A glutamine on an exposed loop sits at the heart of this site, touched by four binder side chains and surrounded by acidic residues. It belongs to the target, the sulfur reduction protein DsrE from Bacteroidota, and the binder is a nanobody. Every verdict on binding here is a prediction drawn from a modelled interface, so neither structures nor outcomes are measured.

Target sequence: MKNLIVLVMALFVASSSSAQEQPIKVVFDVTSANADVHRSAARHLRLMSESYPDSEFEMVIYSSAYSMVDNNSSAAGETLRDIIQNENVSIVVCENTLKRNKKGKDDLIPGVTTVPDGIYEIVAKQQLGWGYIKEGK

Starting nanobody: EVQLVESGGGLVQPGRSLTLSCAASGFTIKNYWMGWYRQAPGKQRELVAAIVAEYTRYADSVKGRFTISRDNAKNSIYLQMNSLRPEDTALYYCARKIHEEGERSFVWGQGTQVTVSS

The predicted pose of the binder on its target:
Amino acid sequence: MKNLIVLVMALFVASSSSAQEQPIKVVFDVTSANADVHRSAARHLRLMSESYPDSEFEMVIYSSAYSMVDNNSSAAGETLRDIIQNENVSIVVCENTLKRNKKGKDDLIPGVTTVPDGIYEIVAKQQLGWGYIKEGK
Amino acid sequence: EVQLVESGGGLVQPGRSLTLSCAASGFTIKNYWMGWYRQAPGKQRELVAAIVAEYTRYADSVKGRFTISRDNAKNSIYLQMNSLRPEDTALYYCARKIHEEGERSFVWGQGTQVTVSS
């Protein structure tokens, strides 16, 4: 009778795997002209990209947000210049937004690139399974 | 039609120097994040050096020995590799960070082999 109880107890040893963070992909949406929004959005992008180096982060600037990425006047310029050097960070501006502001690619913080349509880019990324974050007040 | 073509790899003795080149076509490299990666046998691909505007960064294992540079007129980036060691043996890739619609993180070249043999 003693030996049967020991055999049953041995069959229920289950190892649970530790939960491991899976890489994520996030697209950030910035439309505001507000410099405080630009500073906070850049801070979030820095924190996320540094905390999750195996994940991917893209920030899409469009609508009224052009000044966030202007090489001469960006309120977030110091932060953006630092984090754009990171391989897991992409910062893009809508080409229609550039045209409306009478600006070109040479006016941008170096490393900022363009997409034809910011709205289309955000939707396309979500259809590819990217998480979505709207940056606002 | 974006293409990256690496060249300049070869067999060299330890302590010697080599210069890798990456010619870009289909885009102007001036404002793009560009990098050199390497993959040694049995290892994961790793970043060696990157350049965006005037900013450069290097893997710790190559600091002081390797230099990345850009020539906008030739639409090319370079990797000057000095004081080569057997552990630098790898397939070296040129990369451009990409974020066109529907595209992934990087466009890659075919790679150029560097073999450092004593």

Numbering is sequential along each chain, with no antibody scheme. The glutamine is target Q85, and against it lie binder W33 from CDR1 and V52, Y55 and R57 from CDR2. Each round mutates the reference, meaning the best design so far, and is judged against it.

Round 1. What does N31D do in CDR1?

Result: The predicted effect is negative, and the start remains the reference. Binder N31 makes a backbone-to-backbone hydrogen bond with target G111, whereas the mutant cannot be placed reliably. Aspartate has the same backbone, so the likelier problem is its charge near target D106.

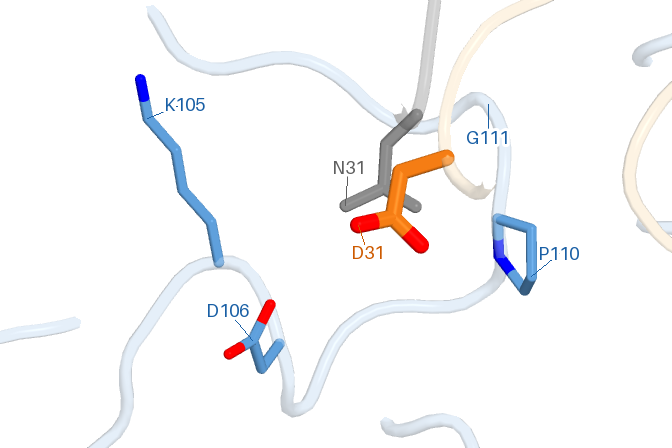
N31D beside target D106, P110 and G111, with the old side chain gray, the new one orange and target residues blue. Each close-up shows one of several predicted models, with close polar atoms joined by dashes; some don't hold up in repeat predictions, and the text doesn't count them.

Round 2. What comes of pairing Y55G in CDR2 with H99Y in CDR3?

Result: Predicted affinity rises, and the pair enters the reference. Glycine gives up most of the packing against target Q85. Binder Y99 keeps the histidine's contact with target V92, loses T113, reaches V115 and hydrogen-bonds to E58, E121 and K125. This round alone cannot say which mutation helps.

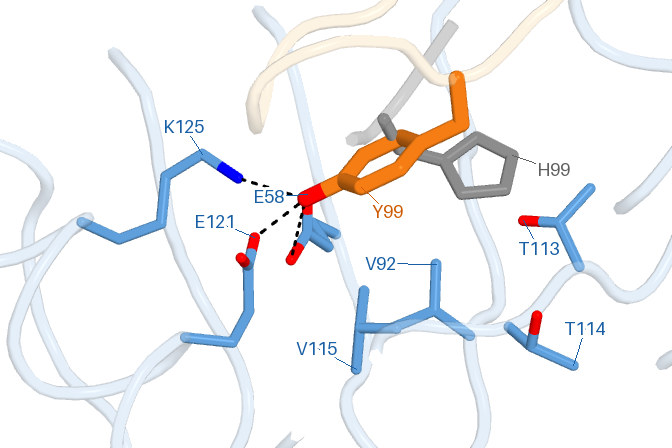
H99Y among target E58, V92, T113, V115, E121 and K125.

Round 3. How do N31E in CDR1, T56H and R57H in CDR2, and F106N in CDR3 fare together?

Result: The modelled interaction gets much weaker, and the set is dropped. No dependable pose emerges. In the reference, binder N31 meets target P110 and G111, binder T56 bonds through its backbone to target Q85, and binder F106 only grazes target E87. Binder R57 has the most to lose, including a salt bridge with target D82.

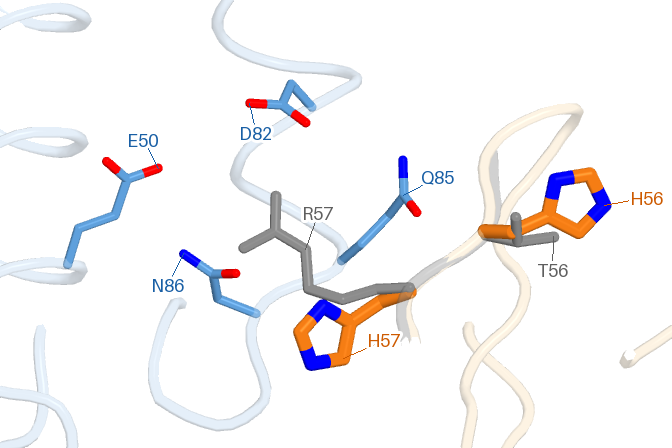
R57H and T56H, overlaid on the earlier design's pose, near target D82, Q85 and N86.

Round 4. What about R57H alone?

Result: It is predicted to impair binding severely, so R57 stays. The arginine pairs with target D82 and hydrogen-bonds to D82, Q85 and N86, while the mutant has no trustworthy placement. Histidine, shorter and mostly uncharged, probably cannot sustain that network. This mutation could by itself account for round 3.

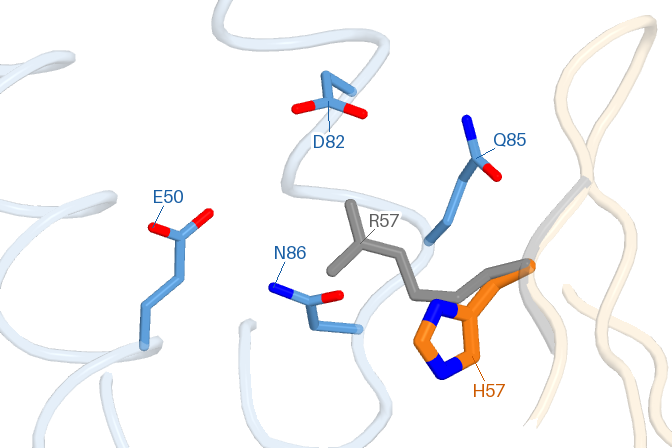
R57H with target E50, D82, Q85 and N86.

Round 5. And if R57H comes with the nearby G55S?

Result: Predicted affinity again falls steeply, and neither is kept. The model finds no convincing arrangement. Binder G55 only brushes target Q85, and a small polar side chain there apparently cannot make up for the missing arginine.

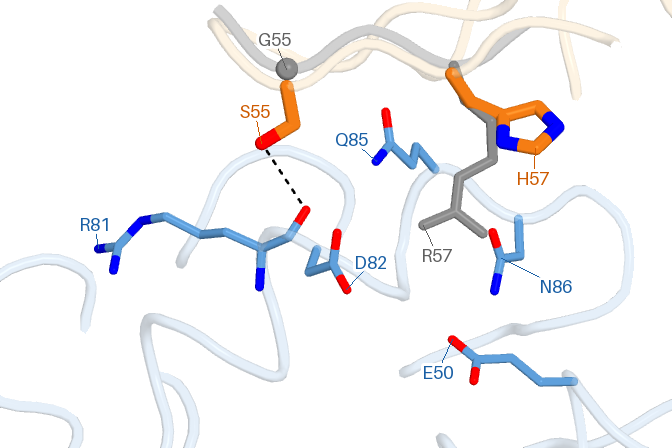
R57H and G55S near target R81, D82, Q85 and N86.

Round 6. What happens when Y99H returns histidine to CDR3?

Result: The mutation is computed to be favorable and joins the reference. H99 keeps the hydrogen bonds to target E58 and E121 but lets go of K125 and V115. Elsewhere, binder N31 gains a bond to target D106, and binder K97 one to the backbone of target E87, so the smaller ring may let the nanobody settle differently. This design differs from the start only by Y55G, which therefore earns credit on its own.

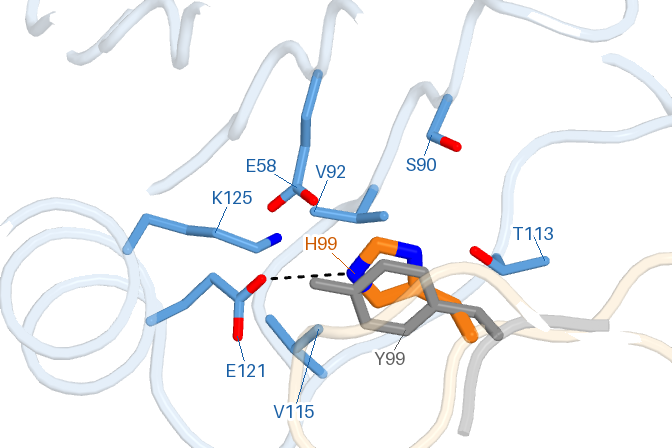
Y99H among target E58, V92, V115, E121 and K125.

Round 7. How does R104H, further along CDR3, compare?

Result: The modelled interaction weakens, and R104 is retained. Arginine forms a salt bridge with target E56, lies against E87 and bonds to its backbone. Histidine holds no lasting contact, suggesting that this position needs reach and positive charge.

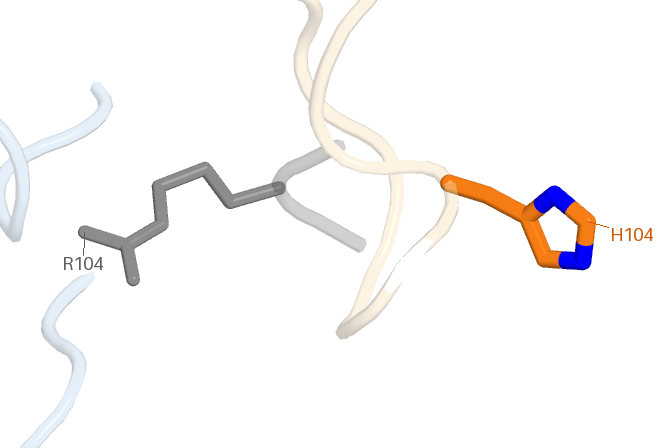
R104H, with the old binder overlaid on the new pose and no target residue close enough to draw.

Round 8. What follows from Y32E in CDR1, G55R in CDR2, and H99Y and R104K in CDR3?

Result: Predicted affinity rises sharply, and all four pass into the reference. Binder R55 forms salt bridges with target E78 and D82 on a helix and rests against R81 and Q85, while binder R57 gives up its own bridge to that aspartate. Y99 again reaches target K125 and V115 and also covers T113. K104 preserves the links to target E56 and the E87 backbone. Binder Y32 hardly touched the target, and E32 makes no steady contact. The new salt bridges are a plausible source of the gain, but no mutation is isolated here.

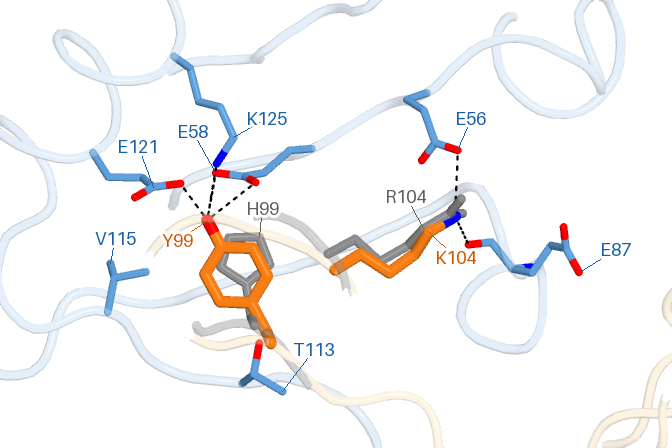
H99Y and R104K with target E56, E58, E87, E121 and K125.

Round 9. What does R55K, one positive side chain for another, do in CDR2?

Result: Its predicted effect is negative, so R55 remains. Lysine still lies along target R81 and Q85 and pairs with D82, but the bridge to E78 disappears. Arginine's broad charged tip seems better able to span both acids.

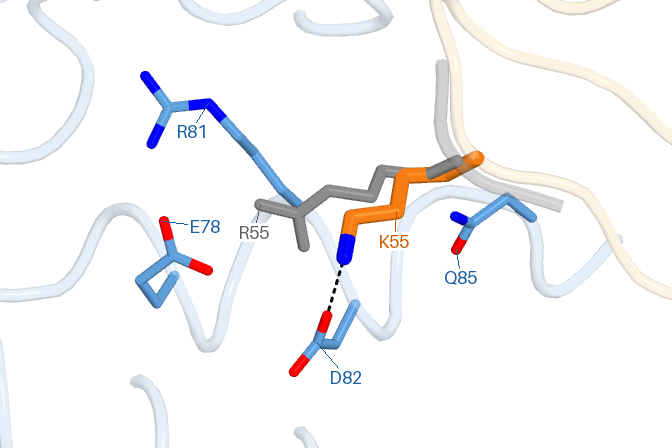
R55K beside target E78, R81, D82 and Q85.

Round 10. How does CDR3 respond to K97Y?

Result: The mutation is computed to be highly unfavorable and is set aside. Binder K97 hydrogen-bonds to the backbone of target N86, E87 and V89, whereas tyrosine bonds only to S90. Binder R55 also slips off target Q85. A lysine tip can donate to several carbonyl oxygens at once, a job that a hydroxyl on a rigid ring is unlikely to manage.

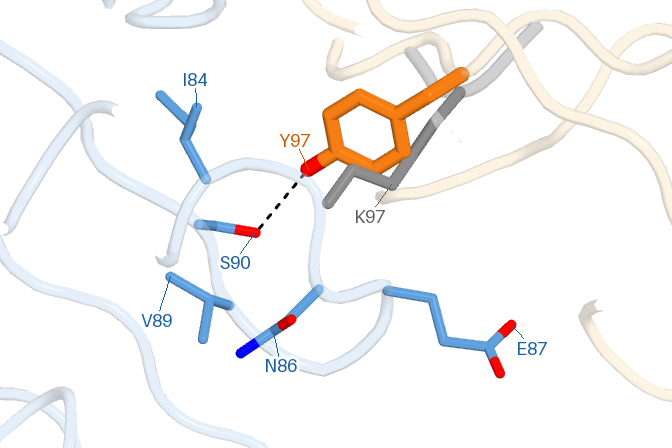
K97Y with target N86, E87, V89 and S90.

Round 11. Back in CDR1, what does N31S bring?

Result: Predicted binding is essentially unchanged, and the reference keeps N31. Serine makes the same contact with target P110 and the same backbone bond to G111. Taken with round 1, this suggests that the amide is dispensable, although a negative charge is unwelcome.

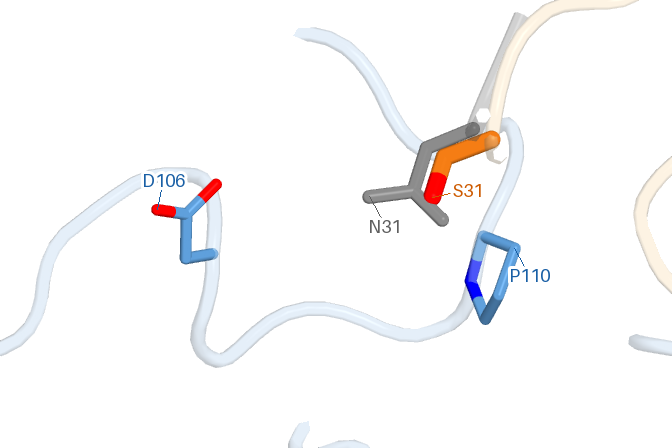
N31S near target D106 and P110.

Round 12. What if R57E reverses a charge in CDR2?

Result: The modelled interaction becomes far weaker, leaving the reference as it is. Arginine bonds to the backbone of target D82 and leans on Q85 and N86. Glutamate still touches N86 and bonds to the backbone there and at E87, but loses D82 and Q85. Placing another acid beside this acidic stretch probably costs more than the new bonds return.

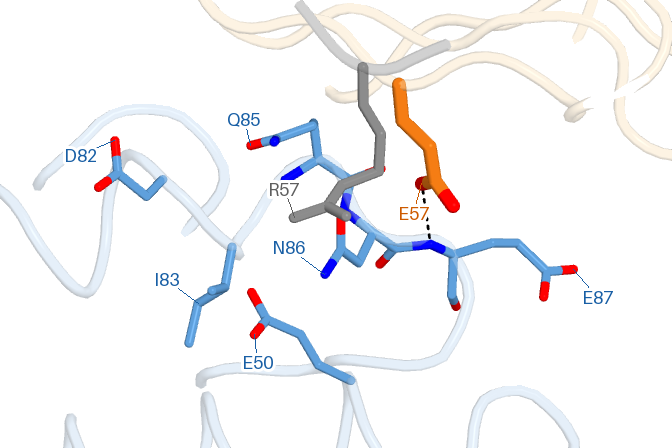
R57E among target E50, D82, Q85, N86 and E87.

Round 13. What is the joint effect of W33N in CDR1, R57H in CDR2, and K97L and K104Y in CDR3?

Result: They are predicted to impair binding greatly, and none is kept. All four original residues engage the target loop around Q85 to E87, and the mutant has no reliable pose. Losing a large ring and three positive charges is a likely cause, though the blame cannot be divided.

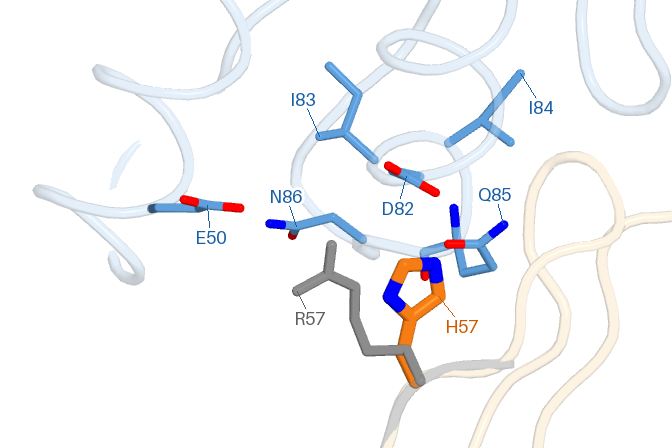
R57H, overlaid on the earlier design's pose, near target D82, Q85 and N86.

Round 14. Where do N31V in CDR1, A53G in CDR2, and K97W and Y99R in CDR3 lead?

Result: The predicted effect is strongly negative, and the reference stands. Binder N31 and A53 ordinarily rest on target P110, while binder K97 and Y99 supply clusters of hydrogen bonds. With the mutant's placement uncertain, no new contacts explain the loss, although round 10 makes K97W a reasonable suspect.

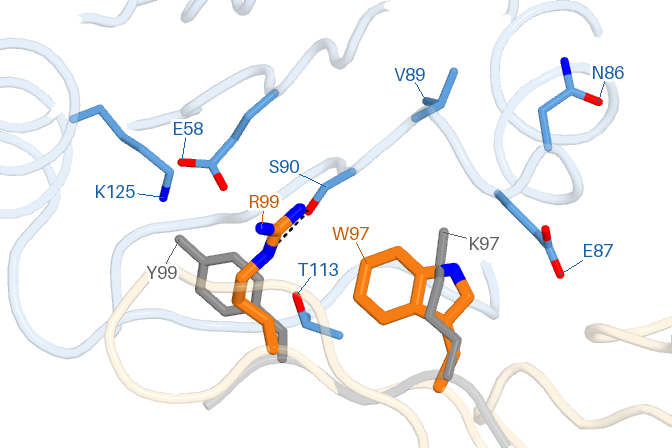
Y99R and K97W with target E58, N86, E87, V89 and K125.

Round 15. How do W33Y in CDR1 and V52L in CDR2 play out?

Result: Predicted affinity falls a long way, and both are discarded. Tyrosine still touches target Q85 but lacks tryptophan's bond to its backbone and its packing against E87. Leucine keeps valine's contacts and adds target G111. Meanwhile, binder R55 loses its bridge to target D82, binder R57 leaves target Q85, and binder K97 loses its bond to target E87. Either mutation may shift the fit, conservative as both look.

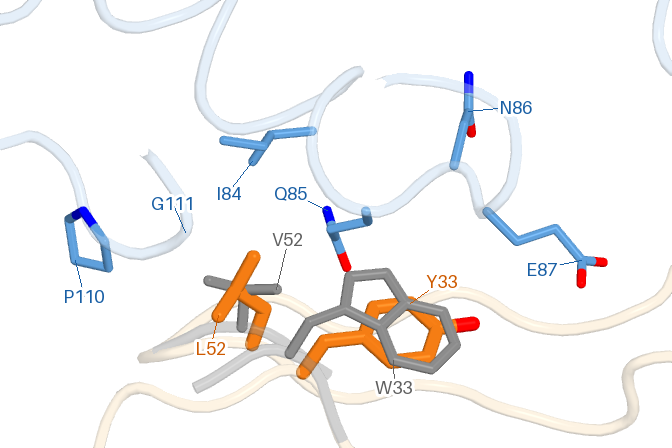
V52L and W33Y beside target I84, Q85, E87, P110 and G111.

The best design overall comes from round 8. It carries Y32E, Y55R, H99Y and R104K relative to the start, has a confidently modelled interface and is predicted to bind far better.

Final nanobody: EVQLVESGGGLVQPGRSLTLSCAASGFTIKNEWMGWYRQAPGKQRELVAAIVAERTRYADSVKGRFTISRDNAKNSIYLQMNSLRPEDTALYYCARKIYEEGEKSFVWGQGTQVTVSS

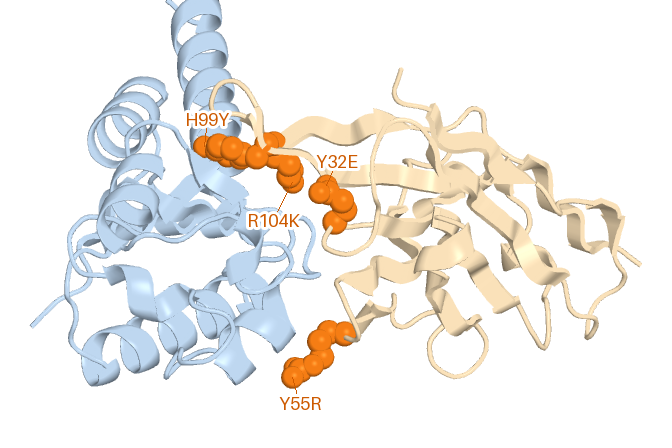
The whole final complex, with the target pale blue, the binder pale orange and side chains that differ from the start as orange spheres.

What, then, does this target want? The predictions favor a close grip on its Q85 to E87 loop, flanked by long, positive side chains. On the binder, that means lysine at 97 for the loop's backbone, arginine at 57 beside target D82 and N86, arginine at 55 to span target E78 and D82, and lysine or arginine at 104 for target E56. They also favor keeping binder W33 and V52 together around target Q85, while framework Y37, never varied, bonds to target E87.

Binder position 99 suits a ring that can hydrogen-bond to target E58 and E121. The best design has tyrosine, yet histidine wins the only direct comparison, so more contacts need not mean higher predicted affinity. Binder position 31 accepts neutral asparagine or serine. The predictions argue against acids at binder positions 31 and 57, histidine at 57 or 104, and a bulky ring at 97.